Fitting an antibody to a bacterial PIN domain

A tryptophan set in a helix marked the site studied here, on a bacterial PIN domain-containing protein. The binder was an antibody Fv. Nothing was measured: all structures and effects on binding were computed predictions.

Target sequence: MKYLLDTHILLRWLNNNKVLPISIIEIIANPNNIIFVSSVNTSEITIKKSLGKLEVPDDLEEAIEANKFQKLPITIEHSTYITNLLSYHRDPFDRLLIAQAIVEKLTLLTLDTQMLKYSTHIEKLNWFFLNLTLFFA

Starting binder: VH: QVQLVQSGAEVKKPGSSVKVSCKASGYTFTYLAISWVRQAPGQGLEWMGRILPHHDYTNYAQKFQGRVTITADKSTSTAYMELSSLRSEDTAVYYCARTIGAGGRSFKLDYWGQGTTVTVSS VL: QSVLTQPPSASGTPGQRVTISCSGSSSNIGGFYVNWYQQLPGTAPKLLIYDNNKRPRGVPDRFSGSKSGTSASLAISGLQSEDEADYYCAAWDKSLNAAVFGGGIKLTVL

Structure prediction before any mutation:
């Protein structure tokens, strides 16, 4: 399976806290899965760190590389796809992640109930997000 | 520099247990996994299992399931492997090794400890 | 009875090229990256080639790896006496949910 991490999942994976459900740990740790980390994730982390809103590992890029995450850049297609999303969120980072997951046909791994609203308004996107949330909640 | 330093050689009787330590330095211990690999005299390498110390998550090779316990102490950056119900066939050198990555179809062991000889004799 | 199959030994003379084979299945080499380990006599293994064909820092470029289908190869060009060692291929196995190794191949430099 191919997964895209939301930023909170990525940070919880990298931090020294036991805050992830075992089912999420099993997904990320399994070599059978391909785990994507987006430049949207790193942009969100960098910006929120500069605003004092987020604790961040000192060697973020090195930690991502050490975990062998696949790197996913933002494309024009990703950014323009946002126009197809309803405006439930004000957070542009979450909207970009949802757009990337749809365009690249990745399963977005999240515990955020606000991100699930997009799956209910995008019927095609849909059951993967809902199933993951019900599974991990 | 990344370094894994293991505890010293042990001589054990059949039916007992052994616990080998592996102290890591030169990297953030909680970012990566530690695997345990053994090598019987004149034989090849055999993966036993791994721990992700940050998540306290383990998985074991089926052959060792039920006999092996891998643990970690994040405060000392140390992993442990305990093997119970020892038999003469468990005589081997036991290595810890750092596992790079989570997912992504790769399972490389990039840094290895010096090895710990465990001898099981009556 | 290793999951990955390697010949038990190989030999070559200094300066020559040797190729060391490793055979697996769709559950391991066919779906996962292959790594190679070198074990000098009396020492721990060390990572020699990772992710099929990449060299860690400090490994000479005379070592190279490749993968085709369910088989992998390690090539050593410009063979030197210090290359005399045991060589192991390794990969993840989906069916066993475990890392698996070849039986090892003893390379002798004549």
């Amino acid at each position: 399976m191919k997964y895209l991490l939301d930023t909170h999942i990525l940070l919880r994976w990298l931090n020294n806290n036991k805050v992830l459900p075992i089912s999420i740990i099993e997904i990320i740790a399994n070599p059978n899965n391909i785990i994507f980390v987006s430049s949207v994730n790193t942009s969100e982390i960098t910006i929120k760190k500069s605003l004092g809103k987020l604790e961040v590992p000192d060697d973020l890029e090195e930690a991502i590389e050490a975990n062998k995450f696949q790197k996913l850049p933002i494309t024009i297609e990703h950014s323009t796809y946002i126009t197809n999303l309803l405006s439930y969120h004000r957070d542009p980072f979450d909207r970009l992640l949802i757009a990337q997951a749809i365009v690249e046909k990745l399963t977005l791994l999240t515990l955020d109930t606000q991100m699930l609203k997009y799956s209910t308004h995008i019927e095609k996107l849909n059951w993967f997000f809902l199933n993951l949330t019900l599974f991990f909640a | 520099q990344v370094q894994l330093v293991q505890s010293g050689a042990e001589v054990k009787k059949p039916g007992s247990s052994v616990k080998v330590s592996c102290k890591a330095s030169g990297y953030t211990f909680t970012y990566l996994a530690i695997s345990w690999v053994r090598q019987a005299p004149g034989q090849g390498l055999e993966w036993m299992g791994r721990i992700l110390p940050h998540h306290d998550y383990t998985n074991y090779a089926q052959k060792f399931q039920g006999r092996v316990t891998i643990t970690a102490d994040k405060s000392t950056s140390t992993a442990y492997m305990e093997l119970s119900s020892l038999r003469s066939e468990d005589t081997a050198v036991y290595y810890c090794a750092r596992t790079i990555g989570a997912g992504g179809r790769s399972f490389k062991l990039d840094y290895w400890g010096q090895g710990t000889t465990v001898t099981v004799s009556s | 009875q290793s999951v990955l199959t390697q010949p038990p030994s190989a030999s070559g003379t200094p300066g020559q090229r040797v190729t060391i084979s490793c055979s697996g299945s769709s559950s391991n080499i066919g779906g996962f990256y292959v790594n190679w380990y070198q074990q000098l006599p009396g020492t721990a293994p060390k990572l020699l080639i990772y992710d099929n064909n990449k060299r860690p820092r400090g490994v000479p470029d005379r070592f190279s790896g490749s993968k085709s289908g369910t088989s992998a190869s390690l090539a050593i060009s410009g063979l030197q006496s210090e290359d005399e060692a045991d060589y192991y291929c390794a990969a993840w196995d989906k069916s066993l949910n475990a890392a698996v190794f070849g039986g090892g191949i003893k390379l002798t430099v004549l």

Binder residues carry H: for the heavy chain or L: for the light, and target residues have no prefix. Numbering runs sequentially along each chain. In the starting model, CDR-H2 lay against W13 and the helix bearing I25, while CDR-H1 met A63 and A66. CDR-H3 and the light chain shared the P31 loop and K68. Each step mutated the running best, initially the starting binder, and was compared with it.

Step 1 placed H:Y57K/L:K94N on the binder, and predicted binding fell sharply. H:Y57 in CDR-H2 had covered I22, I25, E26 and A29, while L:K94 in CDR-L3 had rested against N32. The mutant could not be placed reliably on the target. Losing an aromatic ring from a largely nonpolar helix face was a plausible cause, although neither mutation was tested alone.

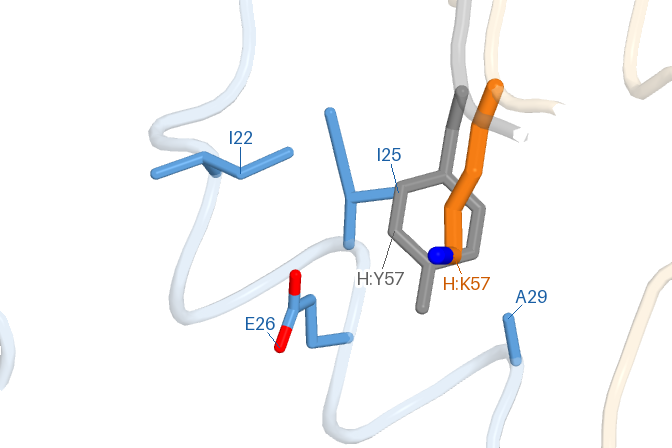
H:Y57K, with the old side chain gray, the new one orange, and target residues I22, I25, E26 and A29 blue. Throughout, dashed lines are the polar contacts of just the one model drawn; the description keeps to bonds found in a majority of the models.

Step 2, H:Y57H/H:G103N, was flagged for a possible loss of affinity. The smaller histidine ring hydrogen-bonded to E26 but no longer reached I22. In CDR-H3, H:N103 touched A29 in place of the glycine's backbone bond to I28, and H:R105 lost its backbone bond to P31. New contacts elsewhere apparently did not compensate, and either mutation could have been responsible.

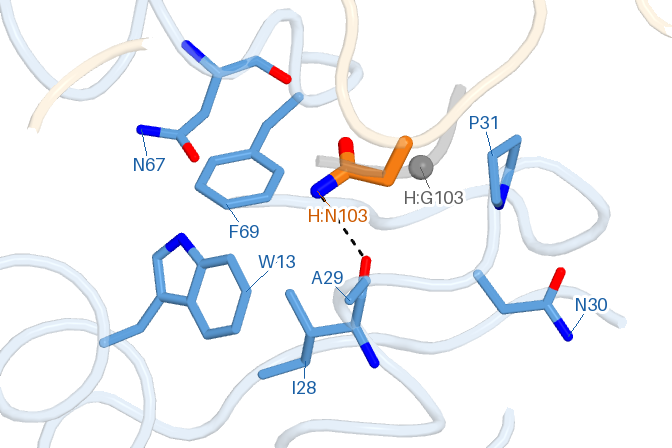
H:G103N beside I28, A29, N30 and P31.

According to the prediction, H:H55G/H:G103I in step 3 made the binder far worse at holding the target. H:H55 in CDR-H2 had bonded to the W13 backbone and nestled among W13, L20 and I25. No dependable complex emerged for the mutant. Glycine may have left a hollow there, while branched isoleucine may have strained CDR-H3 near I28.

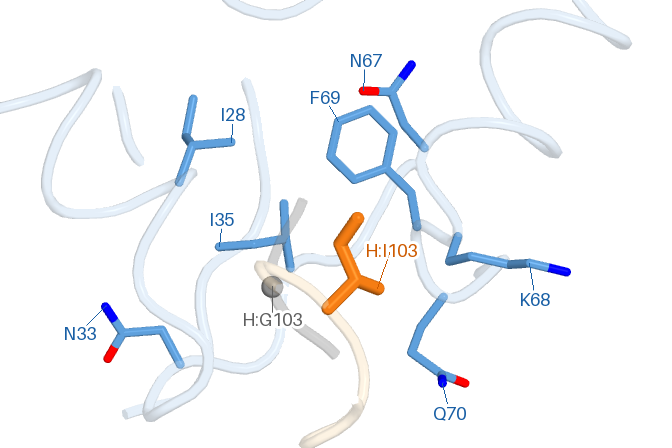
H:G103I among I28, N33, I35, K68 and F69.

After H:G103F in step 4, the binder was expected to lose affinity relative to the running best. The ring lay against K68 and F69, but the backbone bonds to I28 and P31 disappeared, as did the salt bridge from L:D51 to K68. This single mutation suggested that bulk at H:103 disturbed its neighbours even when it found a surface to cover.

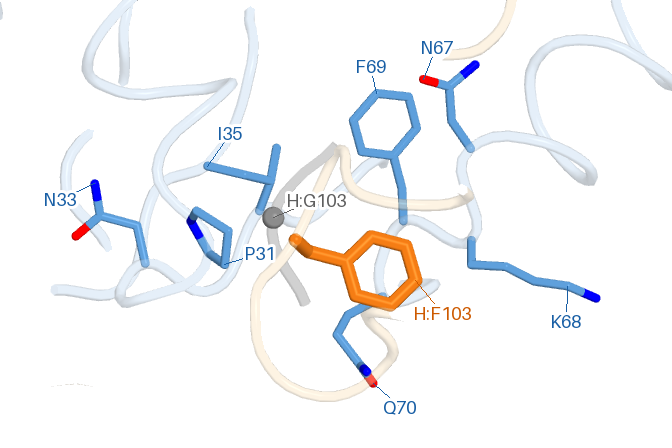
H:G103F near P31, N33, K68 and F69.

With L:W92I in step 5, computed binding dropped steeply. The CDR-L3 tryptophan had lain against P31, and without it the binder's placement became uncertain. Proline rings pair well with broad aromatic faces, so isoleucine, though hydrophobic, probably lacked the necessary shape and reach.

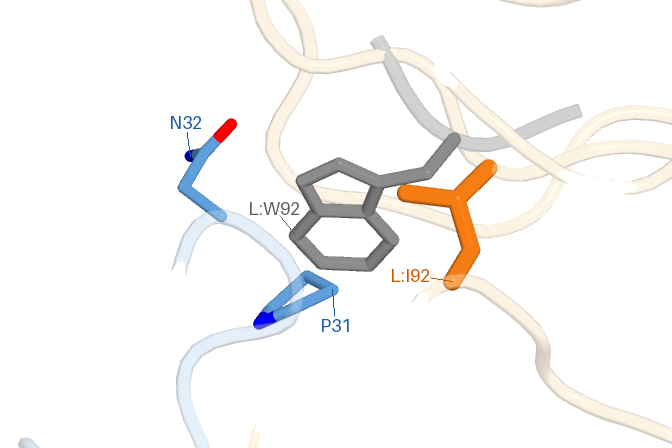
L:W92I beside P31 and N32.

Step 6, H:K108Y, registered as a possible gain in affinity. The CDR-H3 lysine had made no lasting target contact, whereas tyrosine lay along K68 and hydrogen-bonded to it. H:F107 also met P31, and L:W92 bonded to N32. A neutral ring plausibly suited K68 better than another positive charge, since it could cover the lysine's hydrocarbon stem. The mutation was carried forward.

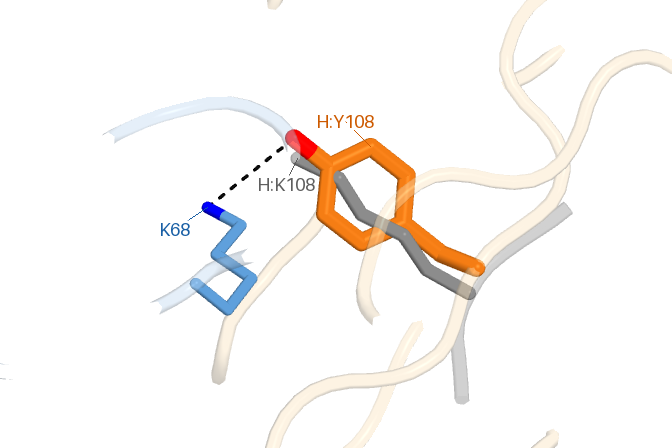
H:K108Y next to K68.

In step 7, H:L32Y/H:L52I was predicted to improve the binder's hold. In CDR-H1, tyrosine kept the leucine's contact with A66 and reached E62, whose carboxylate is a natural partner for a hydroxyl, forming a hydrogen bond. In CDR-H2, isoleucine retained W13 and added the small, nonpolar A29. Hydrogen bonds from H:H54 to R12 and H:Y108 to K68 were lost. The credit could not be divided, and both mutations joined the running best.

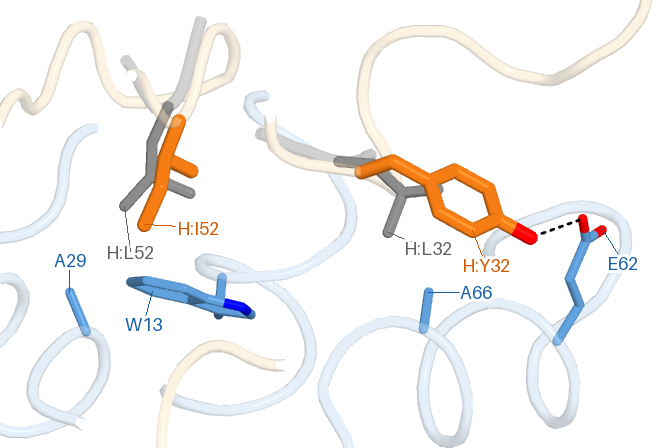
H:L32Y/H:L52I with W13, A29, E62 and A66.

After H:G104M in step 8, expected affinity roughly matched that of the running best. This CDR-H3 position traded its backbone bond with N33 for one with K68, and methionine touched K68, F69 and Q70. H:G103 likewise switched from I28 to N67. The loop seemed to exchange one workable arrangement for another, and the mutation was not kept.

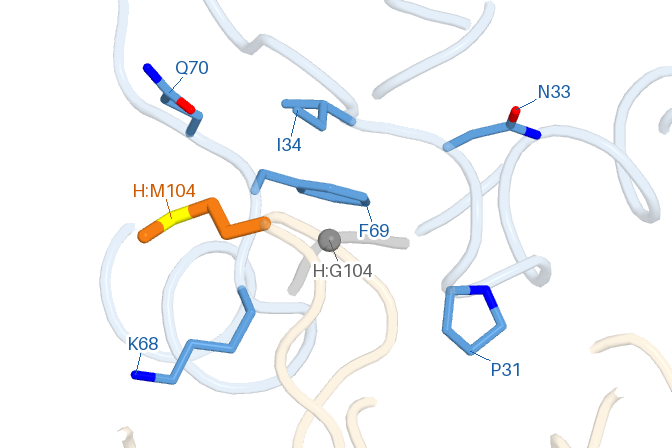
H:G104M among N33, K68, F69 and Q70.

Step 9 put H:R105M on the binder, and modelled binding stayed about level. In the running best, this CDR-H3 arginine only grazed P31 and I34, and methionine found no consistent partner. The side chain probably contributed little in either form, and arginine remained.

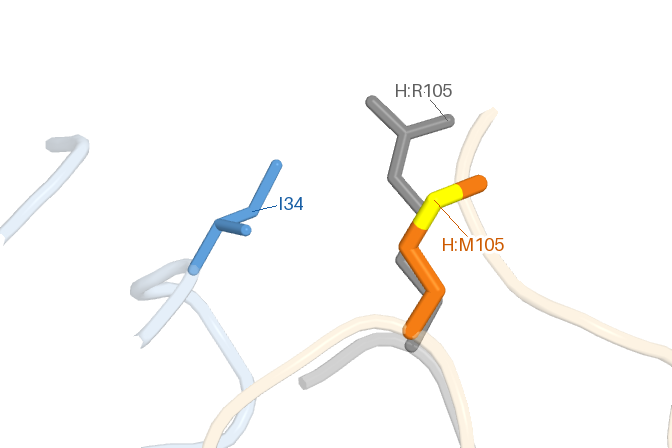
H:R105M near I34.

Step 10, H:I100D/L:F32N, pointed to a possible drop in predicted affinity. H:I100 in CDR-H3 had spanned A66 and K68; aspartate kept only K68, forming no salt bridge despite its charge. In CDR-L1, the phenylalanine's contact with N32 dwindled to a faint brush against P31 and N32. H:Y32 also let go of E62. Reduced nonpolar packing at either mutated position could explain the decline.

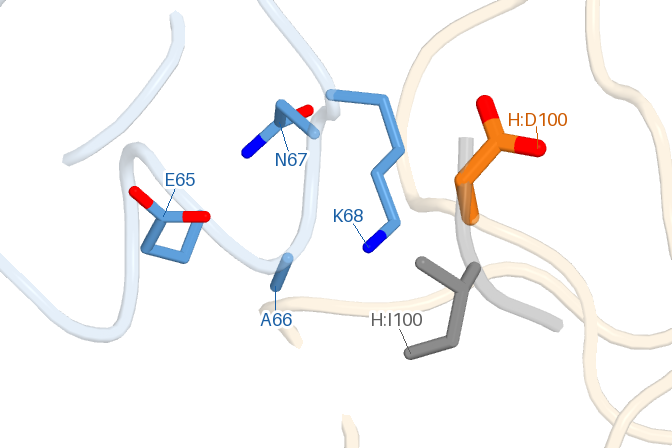
H:I100D beside E65, A66, N67 and K68.

By the prediction, H:H54N/L:F32Y in step 11 left the binder about as good at holding the target. In CDR-H2, asparagine preserved the histidine's bonds to the W13 and N15 backbone, but gave up the N16 bond and the packing along L14 to N16. L:Y32 hydrogen-bonded to N32. Gains and losses may have balanced, and neither mutation was retained.

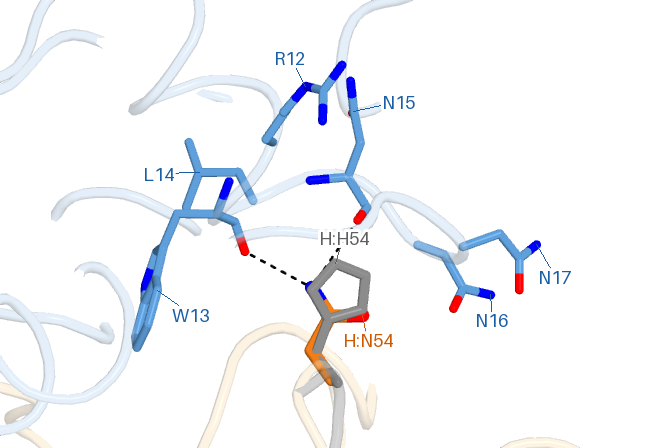
H:H54N along the target stretch from R12 to N17.

Following H:A102E/H:G103S in step 12, computed affinity was near parity with the running best. The backbone bond at H:102 moved from N67 to N30, while serine left I28, touched I35 and bonded to the N67 backbone. The I28 bond thus appeared replaceable, and a small residue at H:103 tolerable, at least in this pairing. The running best stood.

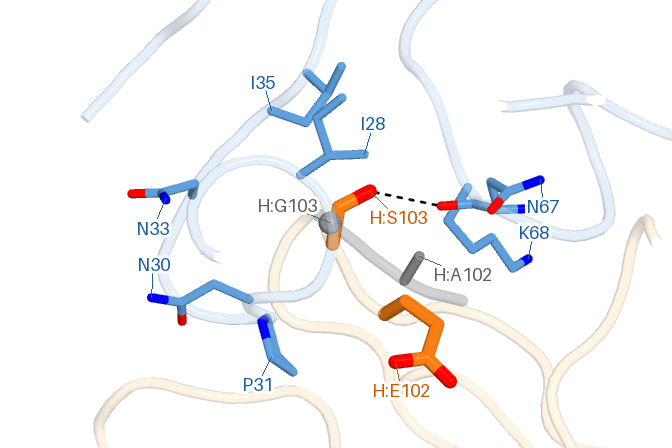
H:A102E/H:G103S among I28, N30, I35 and N67.

With H:H55I/H:A102W in step 13, predicted binding went down. Isoleucine still touched W13 and I25, but its side chain could not bond to the W13 backbone. Tryptophan extended the alanine's contact with N67 to W13, A29 and P31, yet H:H54 lost its packing against L14 and N15 and its bond to N16. Loosening CDR-H2, through either mutation, may have outweighed the added surface.

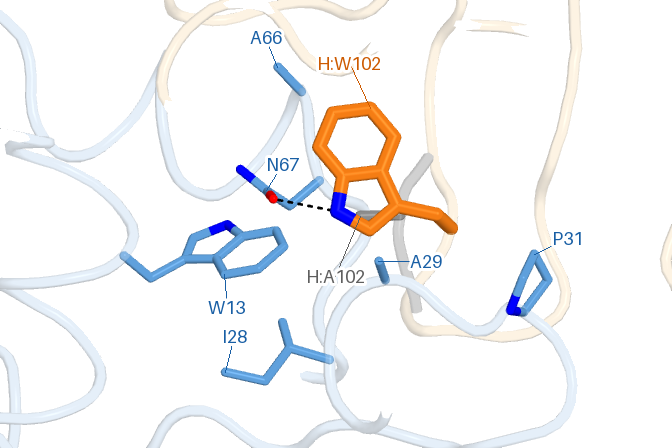
H:A102W with W13, A29, P31 and N67.

Step 14, H:Y32N, was flagged as possibly neutral for affinity. The short asparagine lost the hydrogen bond and packing with E62 and only skimmed A66, so the contacts did not explain the tie. The result hinted that H:L52I mattered more in step 7, although that mutation was never tested alone. Tyrosine stayed.

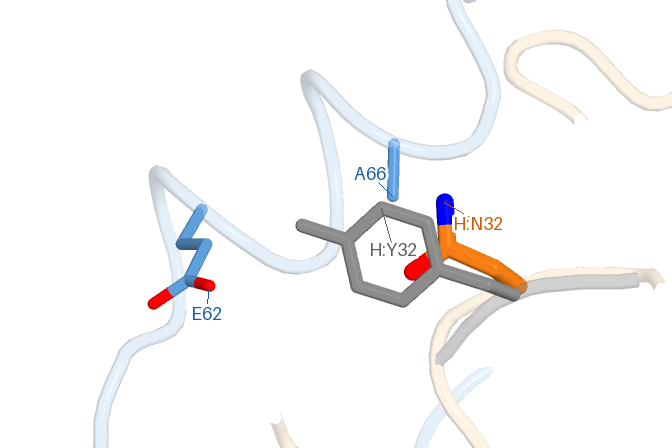
H:Y32N beside E62 and A66.

According to the model, H:G101I in step 15 weakened the binder's hold. The CDR-H3 glycine had made a backbone bond with A66. Isoleucine instead pressed against W13, while H:I52 lost that residue and H:Y32 lost E62. The new side chain seemingly competed for an occupied surface at the cost of a backbone bond.

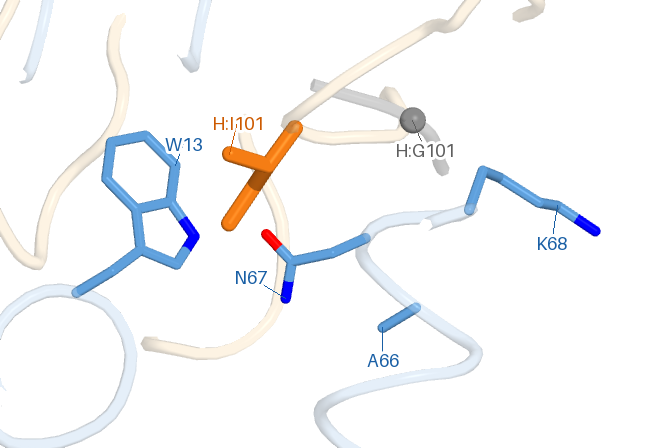
H:G101I near W13, A66, N67 and K68.

After H:I52V/H:F107Y in step 16, affinity was expected to be much the same as that of the running best. Valine, one carbon smaller, kept W13 but missed A29, and the CDR-H3 tyrosine only brushed P31 where phenylalanine had packed. H:H55 gained contact with L20. These conservative mutations appeared tolerable together but were not adopted.

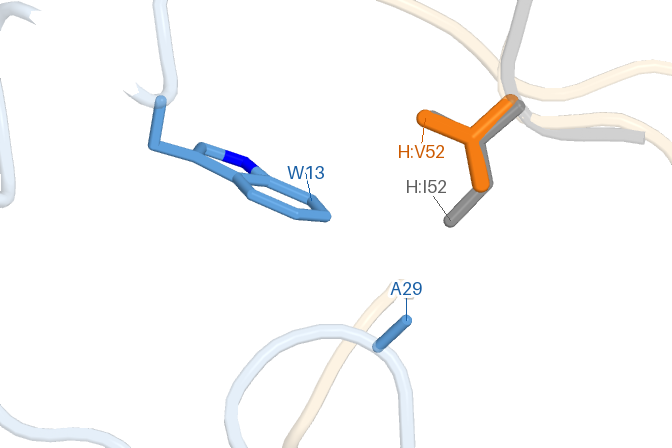
H:I52V beside W13 and A29.

Step 17 introduced H:H54F, and predicted binding was essentially flat. Phenylalanine covered L14, L14's neighbour N15, and N16 as histidine had, without the hydrogen bonds to the target backbone. Taken with step 11, this suggested that either packing or hydrogen bonding could serve here. Histidine was retained.

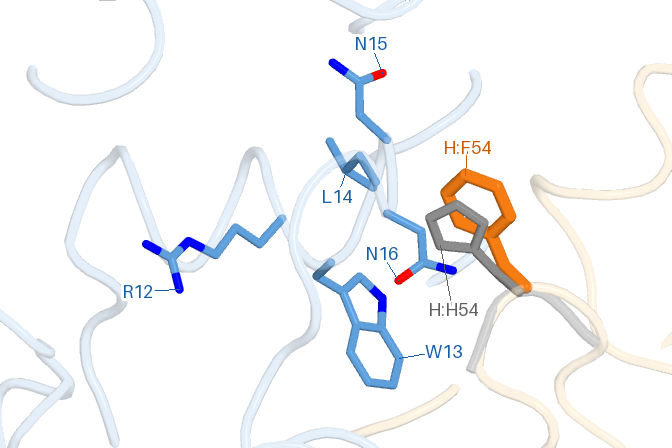
H:H54F along the target stretch from R12 to N16.

The best design overall came from step 7. It carried H:L32Y/H:L52I/H:K108Y, had a confidently modelled interface, and was predicted to bind far better than the start.

Final binder: VH: QVQLVQSGAEVKKPGSSVKVSCKASGYTFTYYAISWVRQAPGQGLEWMGRIIPHHDYTNYAQKFQGRVTITADKSTSTAYMELSSLRSEDTAVYYCARTIGAGGRSFYLDYWGQGTTVTVSS VL: QSVLTQPPSASGTPGQRVTISCSGSSSNIGGFYVNWYQQLPGTAPKLLIYDNNKRPRGVPDRFSGSKSGTSASLAISGLQSEDEADYYCAAWDKSLNAAVFGGGIKLTVL

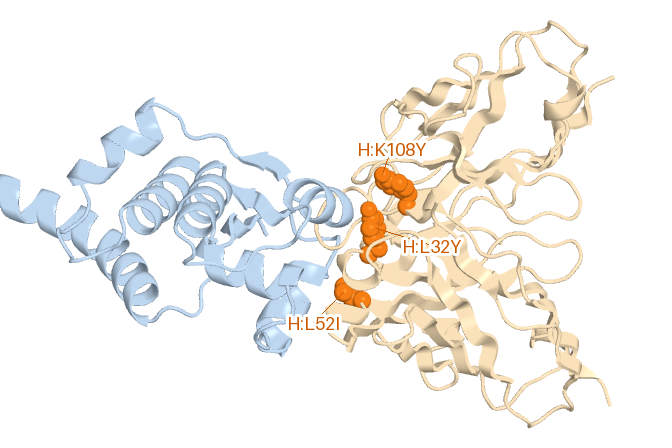
The whole final complex, with the target pale blue, the binder pale orange, and side chains that differ from the start as orange spheres.

For this target, the predictions favored aromatic side chains at L:92 against P31 and at H:108 against K68, each supported by a single mutation. Paired mutations gave less direct support for tyrosine at H:57 across the I22 to A29 helix, histidine at H:55 bonding to the W13 backbone, a branched aliphatic residue at H:52 against W13, and isoleucine at H:100 over A66 and K68. Positions H:32, H:54, H:104 and H:105 allowed more freedom.

The predictions also favored glycine at H:101 and glycine, or perhaps serine, at H:103, where CDR-H3 met the target backbone to backbone. They weighed against bulk at those positions, against stripping the rings that covered P31 and I25, and against adding contacts that displaced those of a neighbour.